Side-chain swaps in a minibinder against a Rhodobacterales sulfurtransferase

The site on this rhodanese-related sulfurtransferase from Rhodobacterales poses a problem of mixed chemistry. Its strands carry valine and leucine, while the surrounding loops and helices add proline, alanine and charged side chains, most of them acidic. A binder has to cover nonpolar surface without stripping water from polar groups that it cannot pair. All structures and outcomes here are computed, and none rests on a binding measurement.

Target sequence: MKRLLLALAAAVQVVAPAARAGDVVTLAPAAQDLERGEALVVDIREPSEWRETGVLPNAVLVPFRDADSFLAQVGPRLKPGQPIALICRSGRRSAAAAAAIAGRSEHPVVNVAGGMVRLMHEGYRPAPCPVC

Starting binder, 83 residues: QPHPQFASILDQLLRMLREVRNNPGQFSPGMAAFIQRYLERKLRSVADIDDDDERAELERAVRRAMRLLRRRFRELARRAAAQ

Folding the sequences together gives this model.
């Protein structure tokens, strides 16, 4: 009985179960992966940092205060099952923010390692902040 | 001259392989599908690397990550079915 059930589960590759809440992965996407990818990119830095460096043009600009306020602001912009990619200056704040919202939503969470500093070091030039 | 992104891509692939291997209870099918699509995009971008040895090394690393991801997903599916 168990071996038959395991074999049937292994054979069901096309129809994945619904995503579980709270998943986090740390990745180092290039800027074009963030601009052309499927994740909703959220820049969680403070407005002065957006003014100083510029931003990714497709990013939602939401400073991270706490999990509840963050999810309230970002939730209406998410498509079902869409990953959330969090970016800050260096990756430290986005790692903490990812941990804080893990288990609070159905969306996979991506922590962008190295933040905007890494993207710029790799040659990316951010766009001017549209709300600054 | 080394490709500007070669060392960064390799380091982050190795980091991700560790995370995929070592994250036993938090690797959902939705995350697995996302990571697989991300790796497929990376594999396509490796074709643009001119150095044959760097290209081959990155290609092997990406394909290894894809195999590890598929094993993890099958393992999680089996555990769910045994519930």
């Amino acid at each position: 009985m168990k071996r038959l059930l395991l074999a049937l589960a292994a054979a069901v590759q096309v129809v994945a179960p619904a995503a579980r809440a709270g998943d986090v992965v740390t990745l180092a996407p290039a800027a074009q992966d963030l601009e052309r990818g499927e994740a909703l990119v959220v820049d969680i830095r403070e407005p002065s940092e957006w003014r100083e460096t510029g931003v990714l043009p497709n990013a939602v600009l939401v400073p991270f205060r706490d999990a509840d306020s963050f999810l309230a602001q970002v939730g209406p912009r998410l498509k079902p099952g869409q990953p959330i990619a969090l970016i800050c200056r260096s990756g430290r704040r986005s790692a903490a923010a990812a941990a804080a919202i893990a288990g609070r939503s159905e969306h996979p969470v991506v922590n962008v390692a190295g933040g905007m500093v890494r993207l710029m070091h790799e040659g990316y030039r951010p766009a001017p902040c549209p709300v600054c | 001259q080394p490709h500007p992104q070669f060392a960064s891509i390799l380091d982050q692939l190795l980091r991700m392989l560790r995370e995929v291997r070592n994250n036993p209870g938090q690797f959902s099918p939705g995350m697995a599908a996302f990571i697989q699509r991300y790796l497929e995009r990376k594999l396509r971008s490796v074709a643009d690397i001119d150095d044959d040895d760097e290209r081959a090394e990155l290609e092997r690393a990406v394909r290894r990550a894809m195999r590890l991801l598929r094993r993890r997903f099958r393992e999680l599916a089996r555990r769910a079915a045994a519930q």

At the start, the binder's first helix lies against target Leu27 and Ala28, and its loop residue Ser28 hydrogen-bonds to target Asp23. Its second helix crosses the strands and forms salt bridges with target Asp33 and Glu38. Each step applies a few swaps to the incumbent, the best design so far.

Step 1 combines E19Q and M31A. Binder Glu19, in the first helix, grazes target Val25 and Thr26, while Met31, in the second, rests against target Asp23, Val24, Val25 and Pro108. The variant underperforms heavily in silico and is dropped. In a shifted pose, Gln19 remains marginal and Ala31 meets only target Pro83. Alanine probably leaves strand surface uncovered, although the swaps are not separated here.

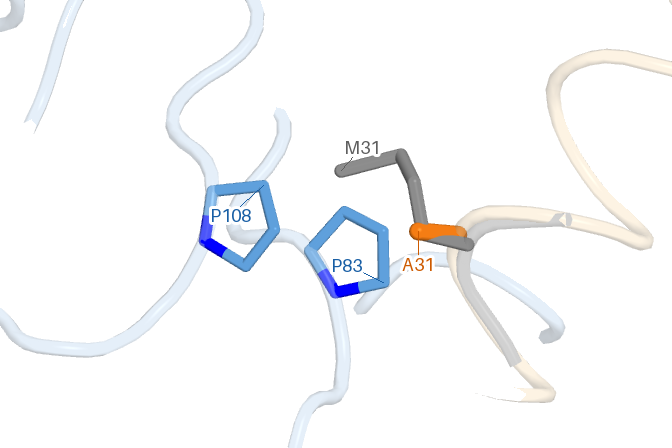
M31A near target Pro83 and Pro108, with the old binder laid onto the new pose, the old side chain gray, the new one orange and target residues blue. These views use one predicted model apiece and draw its polar contacts as dashes; some don't hold up in repeat predictions, and the text doesn't count them.

Step 2 makes Q5H, P29E and A80V, one in each binder helix, all at positions without lasting target contact. This design underperforms in silico, so the incumbent stays. The new residues also make no stable contact, and although the pose shifts, the contacts do not explain the loss.

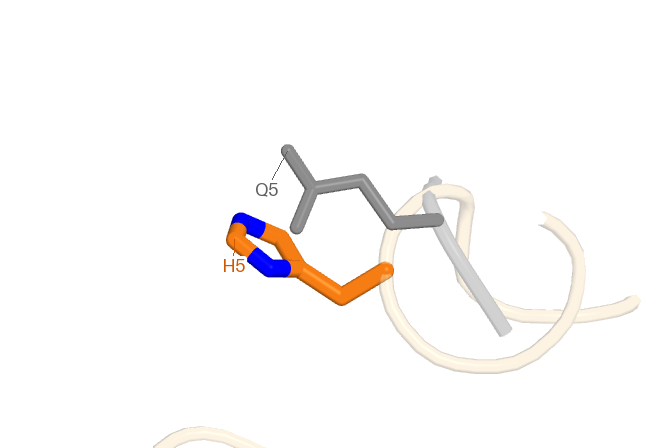
Q5H, with the old binder laid onto the new pose and no target residue close enough to draw.

Step 3 places G30P and S45R in the second helix, where Gly30 brushes target Pro108 and Ser45 has no regular partner. The pair underperforms the incumbent in silico. Pro30 settles against target Pro108, but the pose moves, binder Lys42 loses its salt bridge to target Asp33, and binder Arg41 approaches target Arg36. Poorer charge pairing may outweigh the added packing.

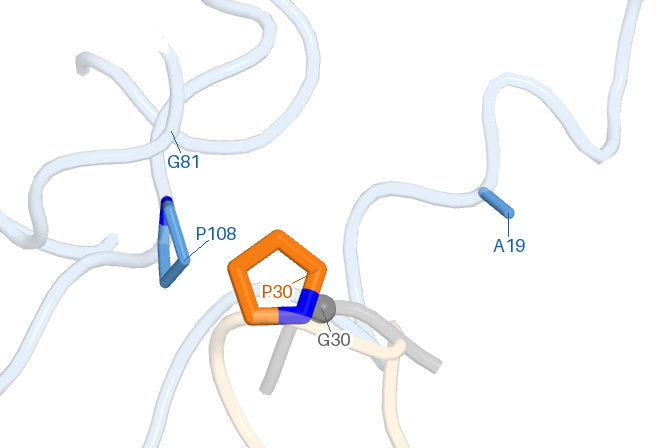
G30P beside target Ala19, Gly81 and Pro108.

Step 4 brings L10M, E19Q and Q26N. Binder Leu10, in the first helix, has no lasting target contact, Glu19 skims target Val25 and Thr26, and loop residue Gln26 skims target Asp23. In silico the variant outperforms the start by a wide margin and becomes the incumbent, carrying all three swaps forward.

Gln19 now lies against target Thr26 and hydrogen-bonds to its backbone. Met10 stays out of the interface, and Asn26 only grazes target Arg20 and Asp23. The shifted pose adds packing from binder Arg37, Tyr38 and Arg41, though Lys42 loses its salt bridge. An amide can donate a hydrogen bond where a carboxylate cannot, and it costs less to bury, which may explain part of the gain. The same swap makes no such bond in step 1, so any benefit seems to depend on the surrounding residues.

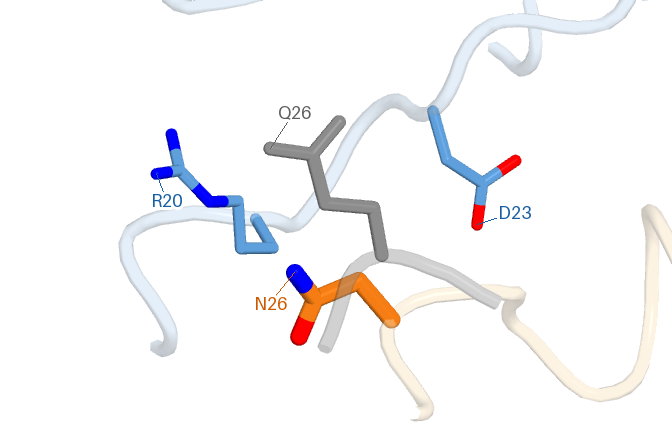
Q26N beside target Arg20 and Asp23.

Step 5 tests M16G in the first helix with F34L and Y38V in the second. Binder Met16 touches target Leu27, and Phe34 sits among target Leu27, Glu38, Ala39, Pro83 and Val110. Binder Tyr38 covers target Leu27 through Pro29 and hydrogen-bonds to the Ala28 backbone. The result greatly underperforms in silico. The binder adopts a different pose, with Gly16 out of contact, Leu34 on target Leu27, Pro29 and Val110, and Val38 on target Pro29 alone. Shrinking these side chains together probably removes too much packing around target Leu27.

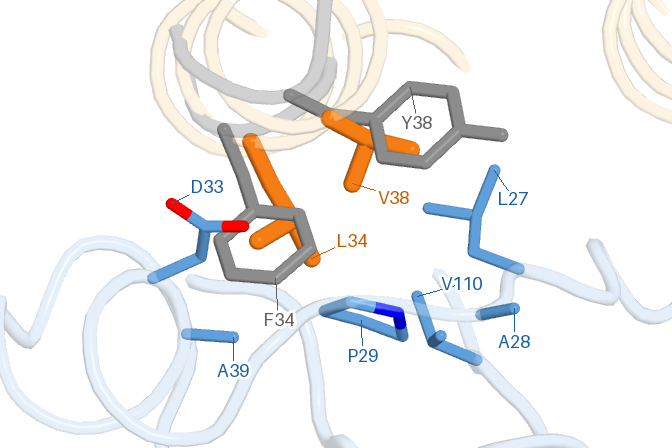
F34L and Y38V near target Leu27, Ala28, Pro29 and Val110, with the old binder laid onto the new pose.

Step 6 introduces Q19N, M31K and F34V, replacing the amide bonded to target Thr26, the methionine over target Val24 and Val25, and the ring beside target Leu27 and Val110. It underperforms severely in silico. No reliable pose emerges, so new contacts cannot be assigned. A shorter amide, a charge on nonpolar surface and a missing ring are all plausible causes.

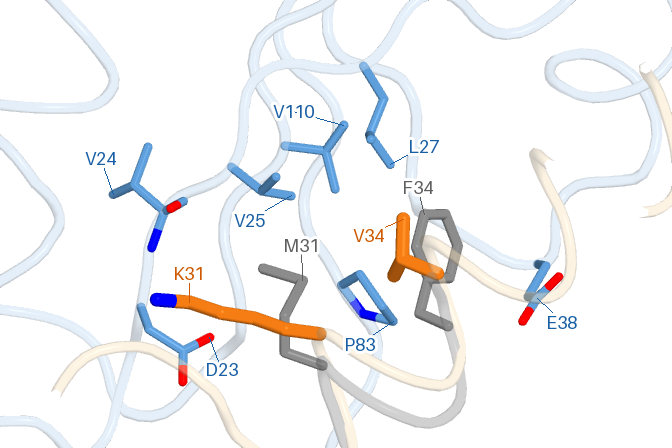
M31K and F34V laid onto the earlier pose, near target Val24, Val25, Leu27 and Val110.

Step 7 pairs F34L with R37I. Binder Phe34 lies between target Leu27 and Pro83, and Arg37, a helical turn away, packs and forms a salt bridge with target Glu38. The design underperforms in silico by a large margin, and its placement is uncertain. Losing the ring, the charge pair or both may be responsible.

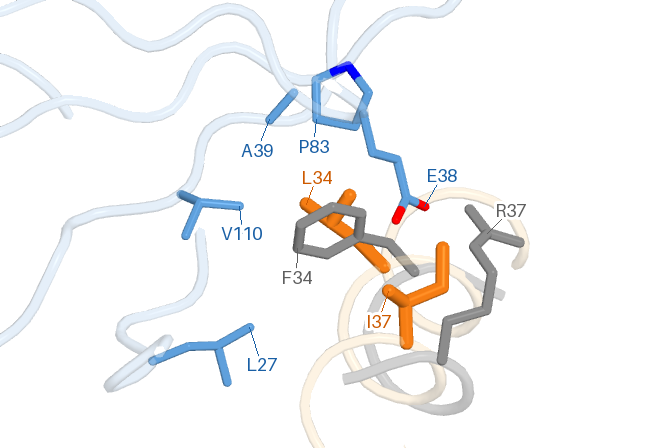
F34L and R37I laid onto the earlier pose, near target Leu27, Glu38 and Pro83.

Step 8 makes F27L, R37M and R41L. Binder Phe27, in the loop, touches target Val25. Binder Arg37 and Arg41 both pair with target Glu38, and Arg41 also lies against target Asp33 and near target Arg36. In silico this combination greatly underperforms. The binder docks differently, with Leu27 disengaged, Met37 against target Glu38 and Leu41 against target Asp33. Nonpolar side chains cannot offset those carboxylates, which likely adds to the cost of the lost loop contact.

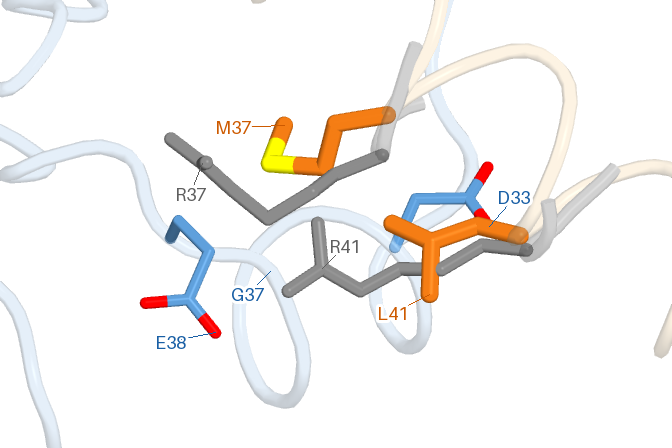
R41L and R37M near target Asp33, Gly37 and Glu38, with the old binder laid onto the new pose.

Step 9 combines F34L, R37L and V46A. Binder Phe34 and Arg37 both meet target Glu38, the ring also covering nearby nonpolar residues, while Val46, further along the helix, has no stable target contact. The variant underperforms sharply in silico and yields no trustworthy pose. The resemblance to step 7 suggests that aliphatic residues are poor substitutes for the ring and arginine together.

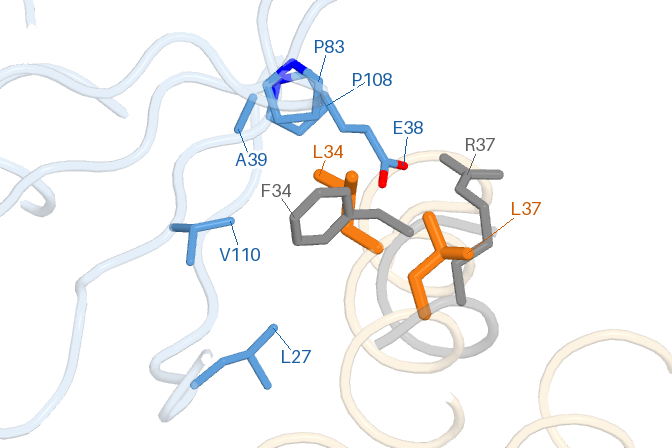
F34L and R37L laid onto the earlier pose, near target Leu27, Glu38, Pro83 and Val110.

Step 10 puts Q12H and M16L in the first helix, where Gln12 touches target Ala28 and Met16 touches target Leu27. The pair outperforms the incumbent in silico, and both swaps are carried forward. His12 and Leu16 keep the same partners. Less flexible side chains may supply that packing at a lower cost of ordering, but the contacts do not show which swap helps or why.

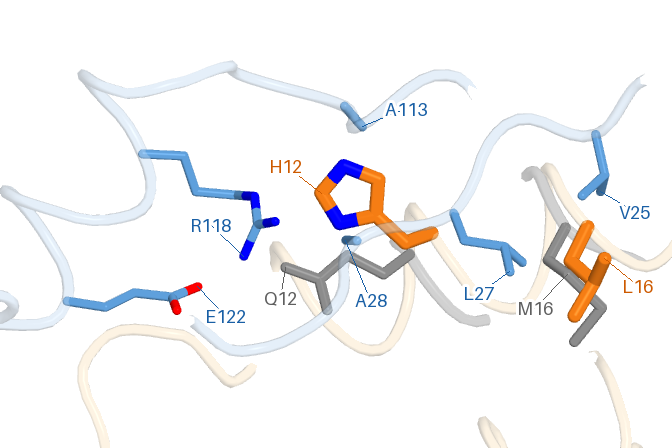
Q12H and M16L with target Val25, Leu27, Ala28, Ala113, Arg118 and Glu122.

Step 11 applies M31E and I35N to the second helix. Both original residues lie on target Val25, and Met31 extends to target Asp23, Val24 and Pro108. The design underperforms drastically in silico, with no dependable pose. Polar groups are probably costly to bury on these valines, and Glu31 may also be repelled by target Asp23.

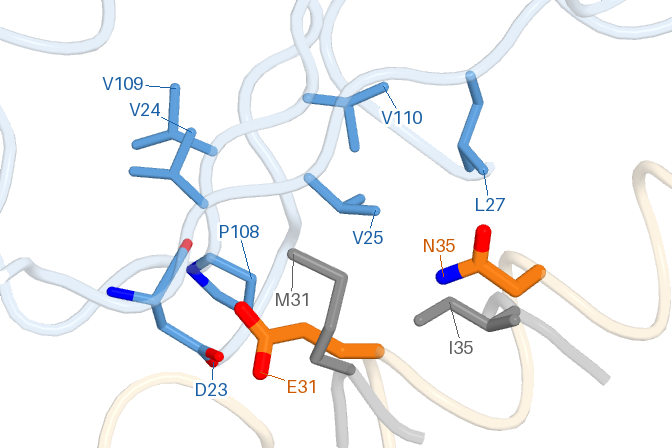
M31E and I35N laid onto the earlier pose, near target Asp23, Val24, Val25 and Pro108.

Step 12 tries Q19L and N26H. Binder Gln19 bonds to the backbone of target Thr26, and Asn26 lightly contacts target Ala21 through Asp23. By a wide margin, the variant underperforms in silico. His26 rests on target Asp23, but Leu19 only brushes target Val24 and Val25. Binder His12 leaves target Ala28, Ser28 loses a hydrogen bond to target Asp23, and Met31 leaves target Val24. Leucine cannot replace the amide's hydrogen bond, a likely cause, though histidine may also disturb the loop.

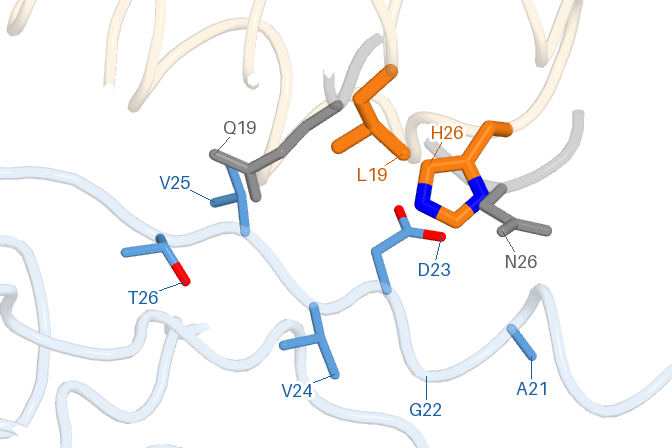
N26H and Q19L along target Ala21 through Thr26.

Step 13 combines F34Y and R79E. Binder Phe34 contacts target Leu27, Glu38, Ala39, Pro83 and Val110, whereas Arg79, in the third helix, has no regular target partner. This variant outperforms the incumbent in silico and replaces it. Tyr34 keeps the same neighbours, Glu79 stays out of contact, and a pose shift separates binder Arg41 from target Arg36. Tyrosine may suit the position by preserving the ring while adding a polar edge, but the distant charge reversal could also contribute.

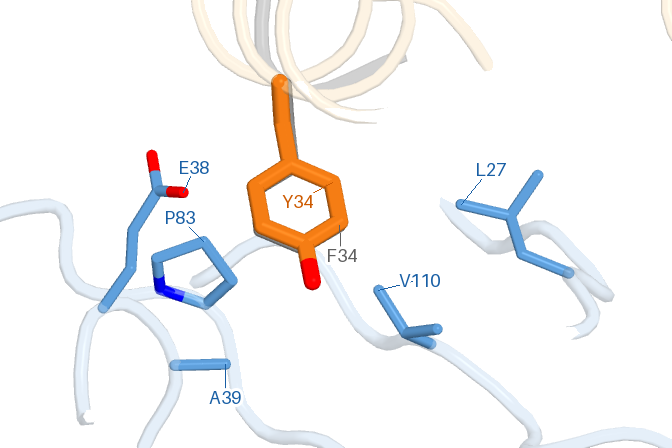
F34Y among target Leu27, Glu38, Ala39, Pro83 and Val110, with the old binder laid onto the new pose.

Step 14 makes Q36R and S45R at second-helix positions that lack persistent target contact. In silico the design underperforms. Binder Arg45 reaches target Ala30, while binder Arg36 finds no partner. Neither forms a salt bridge to the target, so the swaps may simply crowd positive charge onto an already basic helix.

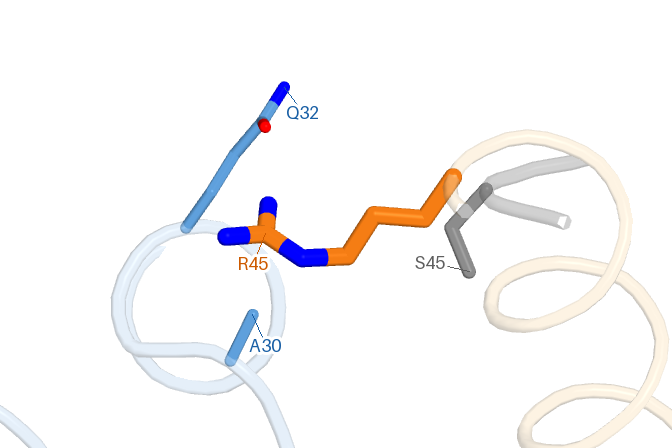
S45R beside target Ala30 and Gln32.

Step 15 pairs I35V with R55A. Binder Ile35 now only grazes target Val25, and Arg55, in the third helix, has no lasting target contact. The pair underperforms heavily in silico. Val35 skims target Val25 and Leu27, and as the pose shifts, binder Ser28 loses its backbone hydrogen bond to target Asp23 and Met31 slips from target Val24 toward Val110. Isoleucine may brace its neighbours, or Arg55 may support the binder's fold.

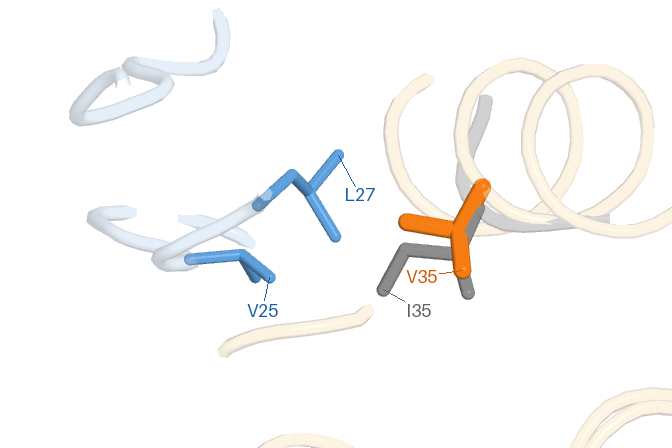
I35V beside target Val25 and Leu27.

Step 16 joins G30P and M31A. Binder Gly30 is in faint contact with target Pro108, and Met31 covers that proline along with target Asp23 through Val25. The variant underperforms the incumbent in silico. In the shifted pose, Pro30 merely brushes target Gly81 and Pro108, Ala31 retains only target Pro108, and binder Arg41 again nears target Arg36. As in step 1, alanine appears too short to cover the strand.

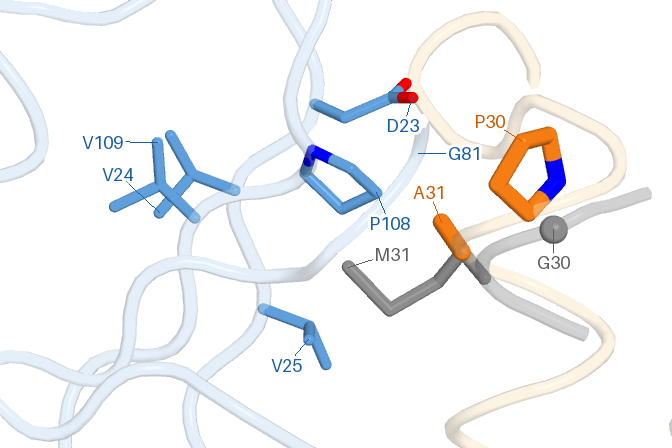
M31A and G30P near target Asp23, Val24, Val25, Gly81 and Pro108.

Step 17 introduces D50E in a binder loop and L58Y in the third helix, where neither original residue engages the target. The result underperforms in silico. The pose moves, but the replacements also stay out of the interface, so the contacts leave the loss unexplained.

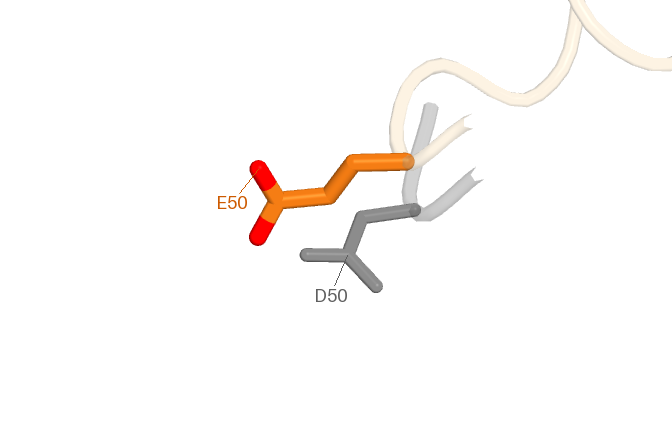
D50E, with no target residue close enough to draw.

Step 18 makes Q5E and Y38Q. Binder Gln5 has no stable target partner, while Tyr38 spans target Leu27 through Pro29 and bonds to the Ala28 backbone. In silico the design underperforms severely. Gln38 only grazes target Pro29 and Asp33. Binder Leu16 leaves target Leu27, contacts with target Asp23 thin out, and the first helix picks up target Leu4, Ala7 and Val12. The tyrosine probably helps hold the binder in register on the site.

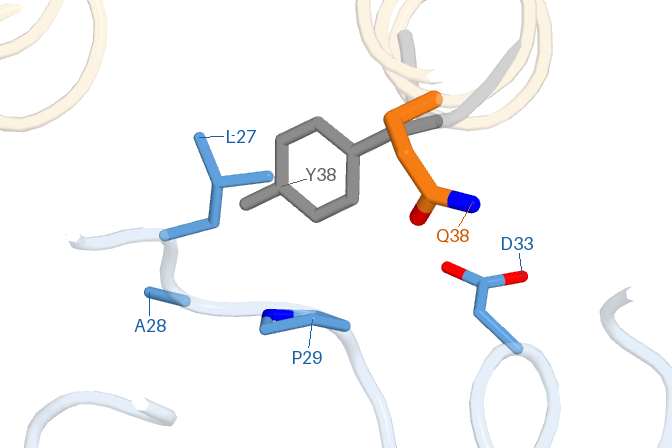
Y38Q beside target Leu27, Ala28, Pro29 and Asp33.

The best design overall is the incumbent from step 13. It carries L10M, Q12H, M16L, E19Q, Q26N, F34Y and R79E, greatly outperforms the start in silico, and has a confidently predicted interface.

Final binder: QPHPQFASIMDHLLRLLRQVRNNPGNFSPGMAAYIQRYLERKLRSVADIDDDDERAELERAVRRAMRLLRRRFRELAREAAAQ

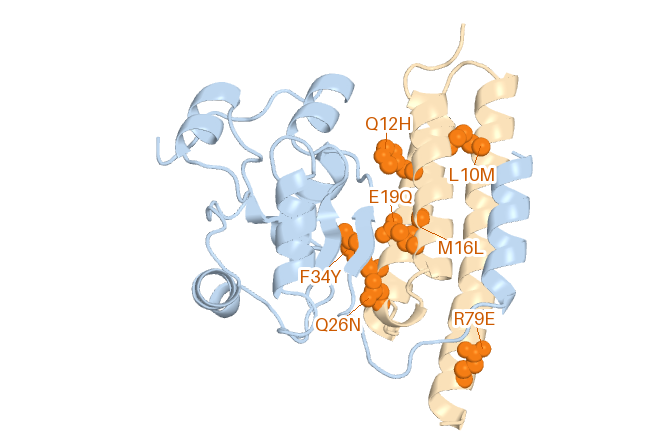
The whole final complex, with the target pale blue, the binder pale orange and side chains that differ from the start shown as orange spheres.

The predictions favor a binder that covers target Val25, Leu27 and Val110 with substantial nonpolar side chains. That means an aromatic ring at binder position 34, tyrosine at 38, methionine at 31 and leucine or methionine at 16, supported by Phe27 and Ile35, with His12 against target Ala28. Around this core they favor hydrogen bonds to the target backbone, from binder Gln19 to Thr26, Asn26 to Val24, and Tyr38 and Lys42 to Ala28. The acidic rim is matched by binder Ser28 at target Asp23, Arg37 at target Glu38 and Arg41 at target Asp33.

The predictions disfavor designs that remove the rings at binder positions 34 and 38, shorten or charge position 31, replace Ile35 with valine or asparagine, or trade Gln19 or the rim arginines for nonpolar residues. Extra arginines without an acidic partner show no benefit. Because the swaps come in groups, these preferences are firmer as a pattern than for any single residue: a well-filled nonpolar centre, polar groups that reach the target backbone, and positive charge placed where it meets a carboxylate.